The target is the C-type lectin BML-1 from Bungarus multicinctus.

Target sequence: YTCPIDWLPKNGLCYKVFSKHKTWFDAEKYCRKFKPGCHLASLHSNADAVEFSEYISDYLTGRGHVWIGLRDTKKKYIWEWTDRSRTDFLPWRKNQPDHFNNNEFCVEIVNFTGYLQWNDDNCAALRPFLCQCKY

Starting nanobody sequence: EVQLVESGGGLVKPGGSLRLSCAASGFTVSTAPFAWFRQAPGKEREFVSAITSKGRTFYVDSVKGRFTISRDNAKNSLYLQMNSLRAEDTAVYYCAAYVPNPRIGDYIQYWGQGTLVTVSS

Backbone model:
Amino acid sequence: YTCPIDWLPKNGLCYKVFSKHKTWFDAEKYCRKFKPGCHLASLHSNADAVEFSEYISDYLTGRGHVWIGLRDTKKKYIWEWTDRSRTDFLPWRKNQPDHFNNNEFCVEIVNFTGYLQWNDDNCAALRPFLCQCKY
Amino acid sequence: EVQLVESGGGLVKPGGSLRLSCAASGFTVSTAPFAWFRQAPGKEREFVSAITSKGRTFYVDSVKGRFTISRDNAKNSLYLQMNSLRAEDTAVYYCAAYVPNPRIGDYIQYWGQGTLVTVSS
Repeated sequence: YTCPIDWLPKNGLCYKVFSKHKTWFDAEKYCRKFKPGCHLASLHSNADAVEFSEYISDYLTGRGHVWIGLRDTKKKYIWEWTDRSRTDFLPWRKNQPDHFNNNEFCVEIVNFTGYLQWNDDNCAALRPFLCQCKY
Repeated sequence: EVQLVESGGGLVKPGGSLRLSCAASGFTVSTAPFAWFRQAPGKEREFVSAITSKGRTFYVDSVKGRFTISRDNAKNSLYLQMNSLRAEDTAVYYCAAYVPNPRIGDYIQYWGQGTLVTVSS
């Protein structure tokens, strides 16, 4: 398979980080507009965490946290990817997500950790975001 | 066998400096991302600093400008230079690395056993 110019090929998919700042929901909508099978990215391994952190670091240095496709849809600590893939990987930042102040239900990759750890945050926050697409 | 061994901790007065070392064996540090974490008594382990495989560095805001992470490929080691130390920097400091494992097609996360830093007058 071949990815568009400036998209990162990995896992049989194509990924791109966008510096535009959007809410989590608007970011997912933005990703979906490219074609069927596009979403905010899902991550499933240490290899994803490491390789996406290197990619984001090269592209977005100093541009804030990055939305990914994980959220707690029903506010019950049941985390779901927008692409409906299995929730099988939660890197490094133990005891997160924690729904701080009962208003943090969307997940971001944390800038100051070198993009290696995740946190839950208010879905209305404006962040850059990582899309994935099947081409 | 992959191992990470921290050293250089100790007792220091506020405003002082320490240099922590993380000696790696069983893999080459030059291409692995590394991070320093710390855990104060009764608190969760928290991120301190990271260095990517390409040498880009990151710091939590509370240490930015005071701590410097570096890599020495010749000694297969990582360092954390800690300057202007404060009482709130008291913690056990751990280094961690992601190391590729071709057998499983993924990275394995390794941790050292930690080194204690105490900042007290």

All structures and outcomes here are a model's predictions, plausible but untested by experiment.

## Round 1: positions 56 and 106

The binder changes from R to L at position 56 and D to N at position 106. R56, in CDR2, hydrogen-bonds to target S57 and T61. D106, in CDR3, hydrogen-bonds to the backbone of target N46 and A47.

Predicted affinity decreases, so the starting design remains the incumbent. The model cannot place the variant reliably, leaving the cause unclear.

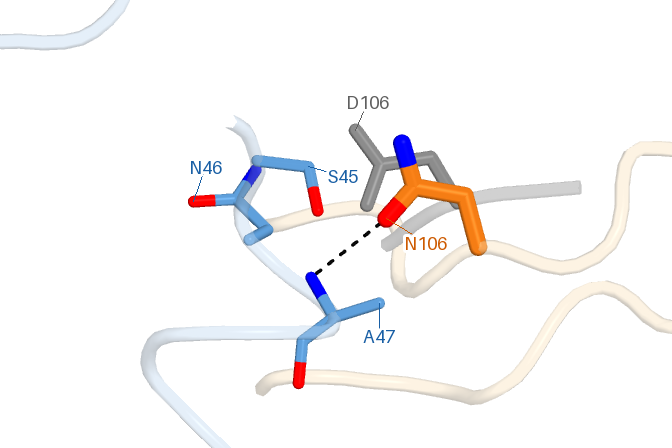
D to N at position 106 beside target S45, N46 and A47, with the old side chain gray, the new one orange and the target blue. These views use one predicted model apiece and draw its polar contacts as dashes; only those that persist from model to model count as bonds in the text.

## Round 2: positions 53 and 56

The mutations are S to K at position 53 and R to Y at position 56. Binder S53, in CDR2, hydrogen-bonds to target E54, while R56 engages target S57 and T61.

The variant comes out far ahead in the prediction and becomes the incumbent. K53 keeps a backbone hydrogen bond to target E54, and binder K54 gains one. Y56 lies against target S57 and D58, hydrogen-bonding to the latter. Together, the added lysine and the ring probably fit this acidic helix better.

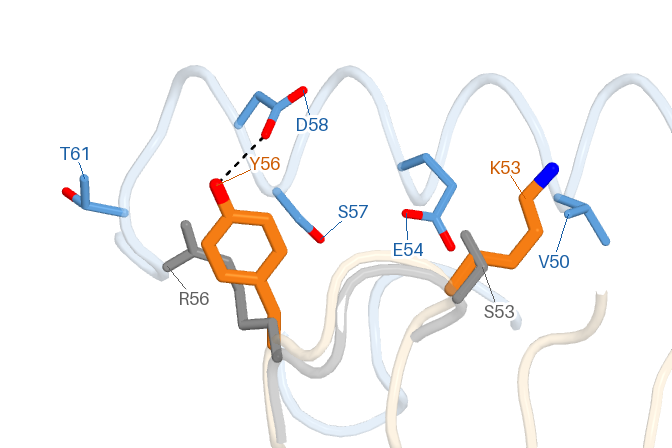
S to K at position 53 and R to Y at position 56, near target E54, S57 and D58.

## Round 3: positions 54 and 106

Next come K to R at position 54 and D to L at position 106. K54 forms a salt bridge with target D58, and D106 holds the target backbone.

The pair is predicted to weaken binding. In an altered pose, R54 pairs with target E54 and D58, while L106 moves to target K10 and E51. Leucine's side chain cannot hydrogen-bond, which may release CDR3 from its site.

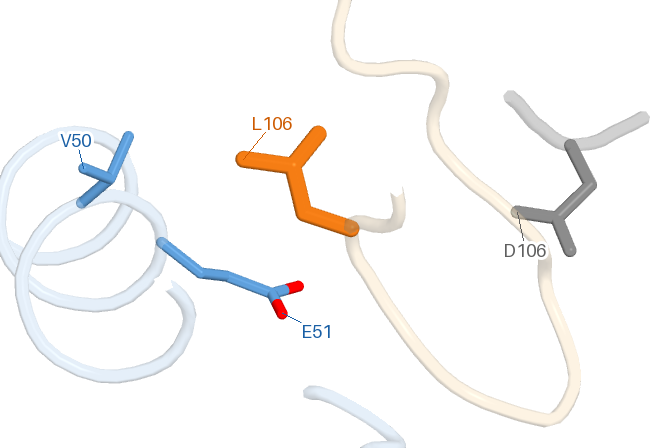
D to L at position 106 near target V50 and E51, with the old binder laid onto the new pose.

## Round 4: positions 52 and 54

Consider T to W at position 52 and K to D at position 54, both in CDR2. T52 rests against target E54, and K54 engages target E54 and D58.

Predicted affinity decreases sharply, and no dependable pose emerges. Aspartate plausibly repels the target's acids, and tryptophan may crowd the helix.

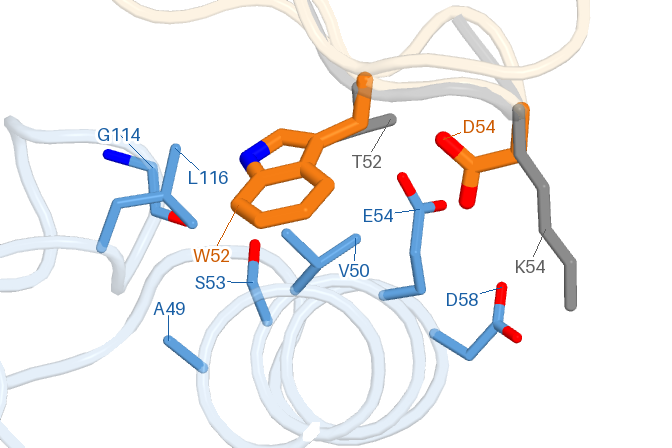
T to W at position 52 and K to D at position 54, overlaid on the earlier pose near target E54 and D58.

## Round 5: position 59

The single mutation is Y to F at position 59, a CDR2 residue that only grazes target F112.

Predicted binding is essentially unchanged, and the incumbent stays. F59 makes the same faint contact, suggesting that the hydroxyl contributes little.

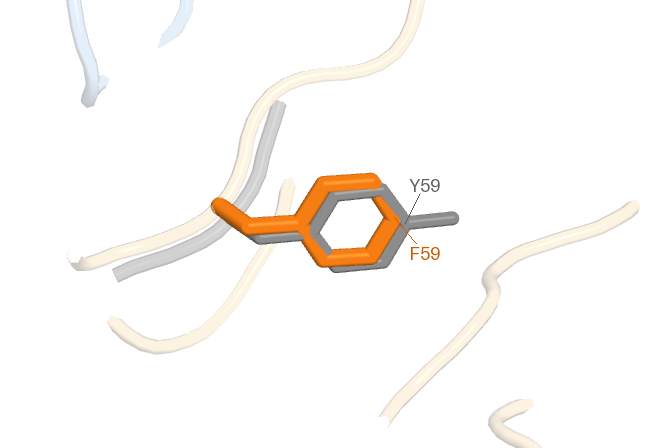
Y to F at position 59, with no target residue near enough to draw.

## Round 6: positions 33 and 56

This variant carries P to Q at position 33 and Y to H at position 56. P33, in CDR1, touches target V50, while Y56 meets target S57 and D58.

The prediction is about level, so neither is kept. Q33 adds contact with target L116 and a hydrogen bond to target S53. H56 preserves the bond to target D58, and CDR2 also reaches target E51 and R63. These extra contacts bring no evident net benefit.

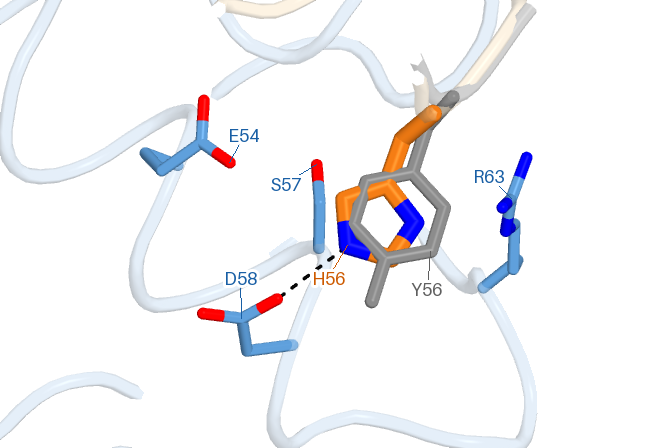
Y to H at position 56, near target S57, D58 and R63.

## Round 7: positions 98 and 109

CDR3 receives Y to W at position 98 and Q to L at position 109. Y98 sits against target N46, V50 and L116, whereas Q109 has no consistent partner.

Predicted affinity increases, and both mutations enter the incumbent. W98 touches the same residues, and L109 just brushes target N46. The larger ring may cover this mostly nonpolar patch better, though neither mutation is tested alone.

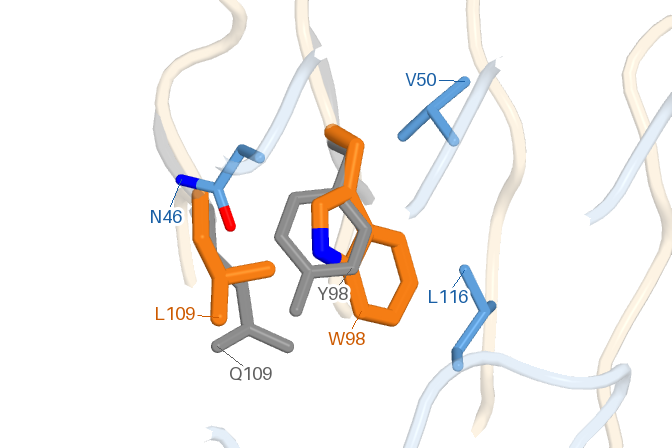
Y to W at position 98 and Q to L at position 109, with target N46, V50 and L116.

## Round 8: positions 53 and 106

Now take K to E at position 53 and D to W at position 106. In the incumbent, K53 contacts target E54 and forms a salt bridge with target E51. D106 still bonds to the target backbone.

The variant falls far behind in the prediction and has no trustworthy pose. Glutamate probably repels the nearby acids, while tryptophan cannot replace aspartate as a hydrogen-bond acceptor.

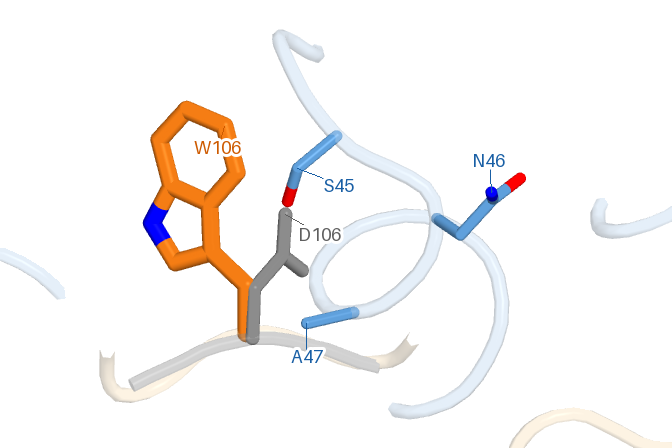
D to W at position 106, beside target S45, N46 and A47.

## Round 9: positions 54 and 106

The mutations are K to S at position 54 and D to S at position 106. The old residues supply the salt bridge to target D58 and the bonds to target N46 and A47.

Binding is predicted to weaken greatly. S54 bonds to target E54 but offers no charge, and S106 keeps only the bond to target A47. Serine appears to be an incomplete substitute at one or both sites.

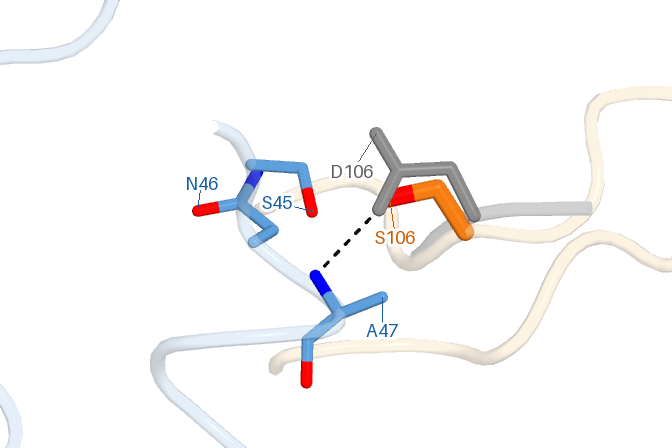
D to S at position 106, beside target S45, N46 and A47.

## Round 10: position 107

Here the mutation is Y to I at position 107, in CDR3. Y107 lies across target N46, A47 and V50 and hydrogen-bonds to target E51.

Predicted affinity decreases. I107 retains those packing partners and a backbone bond to target N46, but loses the bond to E51. The tyrosine's hydroxyl, its broad ring or both probably matter.

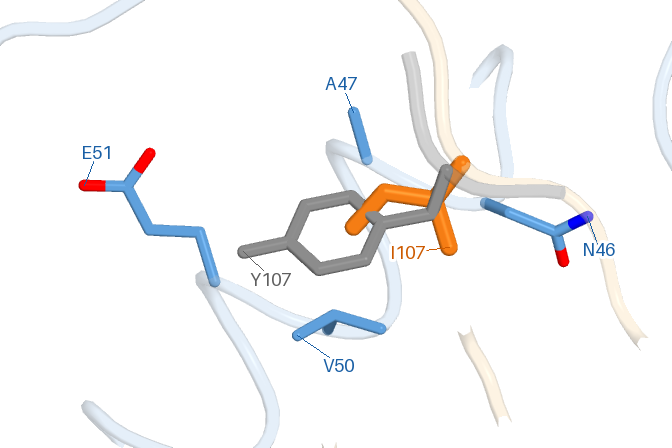
Y to I at position 107, with target N46, A47, V50 and E51.

## Round 11: positions 58 and 59

CDR2 receives F to L at position 58 and Y to W at position 59. F58 rests on target loop residues G114 and Y115, while Y59 skims target F112.

This pair comes out far behind in the prediction. L58 shifts to target N46 and L116, and W59 finds no lasting contact. Binder Y56 loses target D58, and W98 loses target N46, suggesting a wider disturbance of the fit.

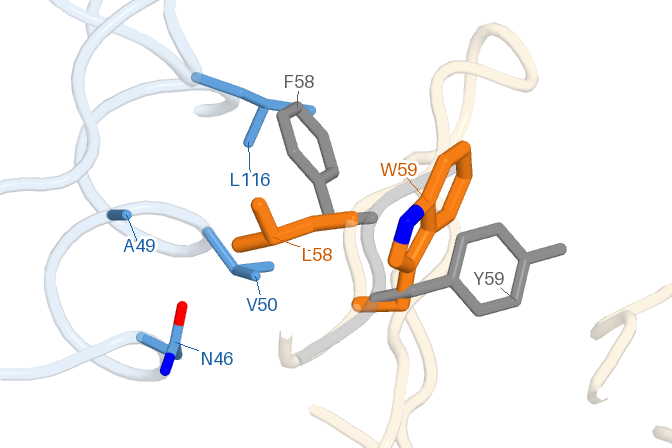
F to L at position 58 and Y to W at position 59 near target N46 and L116, with the old binder laid onto the new pose.

## Round 12: positions 53 and 98

Consider K to S at position 53 and W to I at position 98. K53 engages target E51 and E54, and W98 covers target N46, V50 and L116.

Predicted affinity decreases steeply, and the placement is uncertain. Losing a positive charge and a broad ring may loosen CDR2 and CDR3 together.

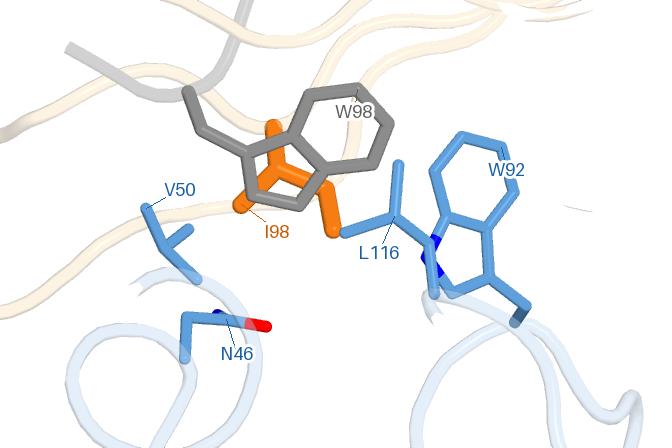
W to I at position 98, near target N46, V50 and L116.

## Round 13: positions 58 and 59

This variant carries F to G at position 58 and Y to L at position 59. Again, the old rings face target G114, Y115 and, marginally, F112.

Predicted binding holds about steady, and the incumbent stays. G58 makes little contact and Y56 loses target D58, but L59 forms a backbone-to-backbone hydrogen bond with target F112. Binder P33, T52 and Y56 also gain contacts, which may offset the missing ring.

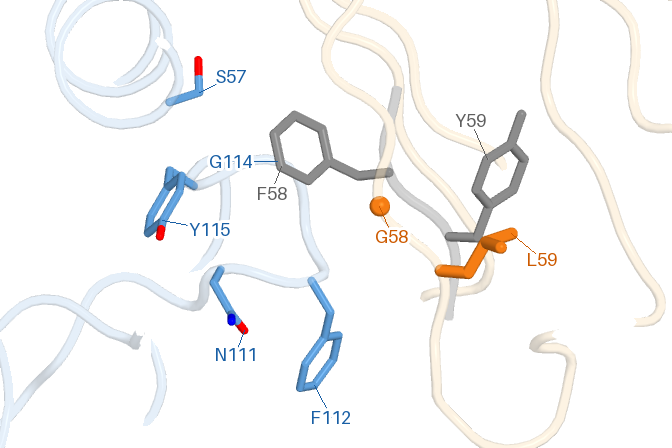
F to G at position 58 and Y to L at position 59, near target F112, G114 and Y115.

## Round 14: positions 52 and 98

Next come T to V at position 52 and W to R at position 98. T52 lightly touches target S53, E54 and S57, while W98 covers the patch around target V50.

The pair is predicted to weaken binding severely, and the model settles on no clear pose. Arginine's charge probably suits that patch poorly, although losing the threonine hydroxyl may contribute.

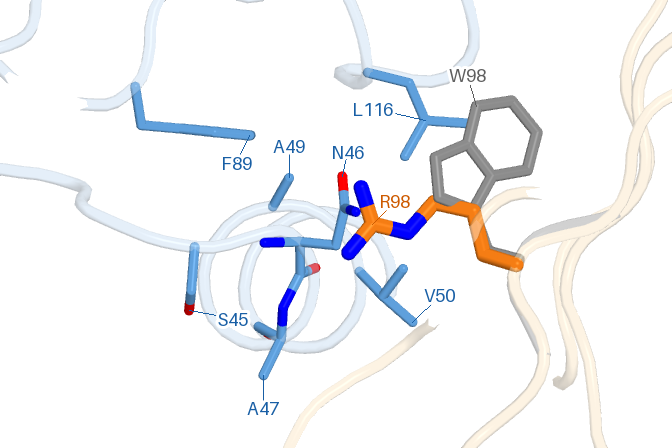
W to R at position 98, overlaid on the earlier pose near target N46, V50 and L116.

## Round 15: positions 33 and 107

The mutations are P to G at position 33 and Y to F at position 107. Both old residues touch target V50, and Y107 also bonds to target E51.

The variant lands far behind in the prediction. G33 has no stable contact, and F107 keeps its packing but loses the bond to E51. Either loss could be responsible, as could glycine's flexibility.

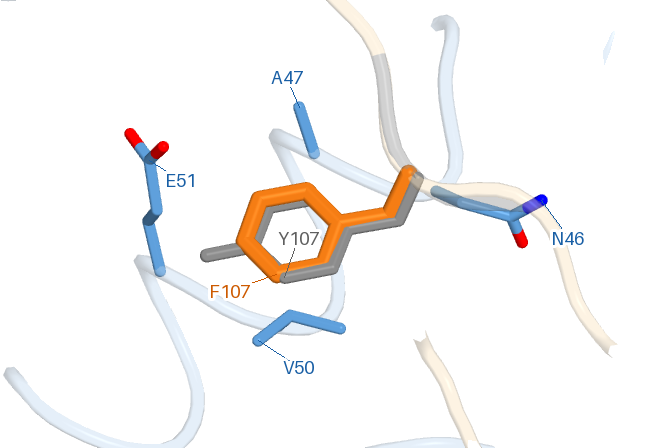
Y to F at position 107, with target N46, A47, V50 and E51.

## Round 16: position 33

Now take P to F at position 33, where proline touches only target V50.

The mutation is predicted to strengthen binding and joins the incumbent. F33 reaches target V50, S53 and L116, probably filling space that proline leaves open. Nearby, binder T52 gains a hydrogen bond to target E54.

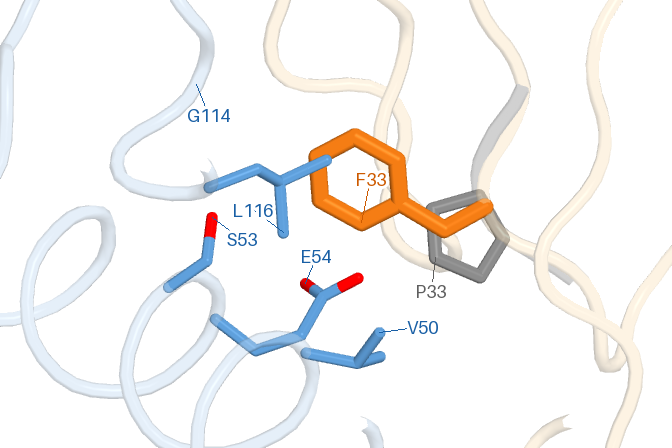
P to F at position 33, near target V50, S53 and L116.

## What the predictions favor

The best design comes from round 16. It carries F33, K53, Y56, W98 and L109, and is far ahead of the start in predicted affinity.

Final sequence: EVQLVESGGGLVKPGGSLRLSCAASGFTVSTAFFAWFRQAPGKEREFVSAITKKGYTFYVDSVKGRFTISRDNAKNSLYLQMNSLRAEDTAVYYCAAWVPNPRIGDYILYWGQGTLVTVSS

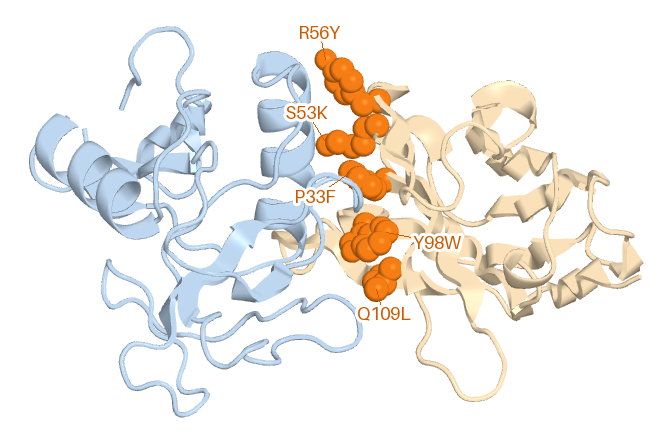
The final complex, with the target pale blue, the binder pale orange and side chains that differ from the start as orange spheres.

The predictions favor large aromatic residues at binder positions 33 and 98, over target V50 and L116. Along the acidic helix bearing target E51, E54 and D58, they favor lysines at 53 and 54 and a hydrogen-bonding ring at 56. Near target N46 and A47, they favor aspartate at 106 to hold the backbone and tyrosine at 107. The rings at binder positions 58 and 59 appear replaceable, though not by every combination.

Avoid acids at binder positions 53 and 54, a smaller or charged residue at 98, and replacement of D106 or Y107. Of these cautions, only the one for Y107 rests on an isolated mutation, and the rest are inferred from pairs.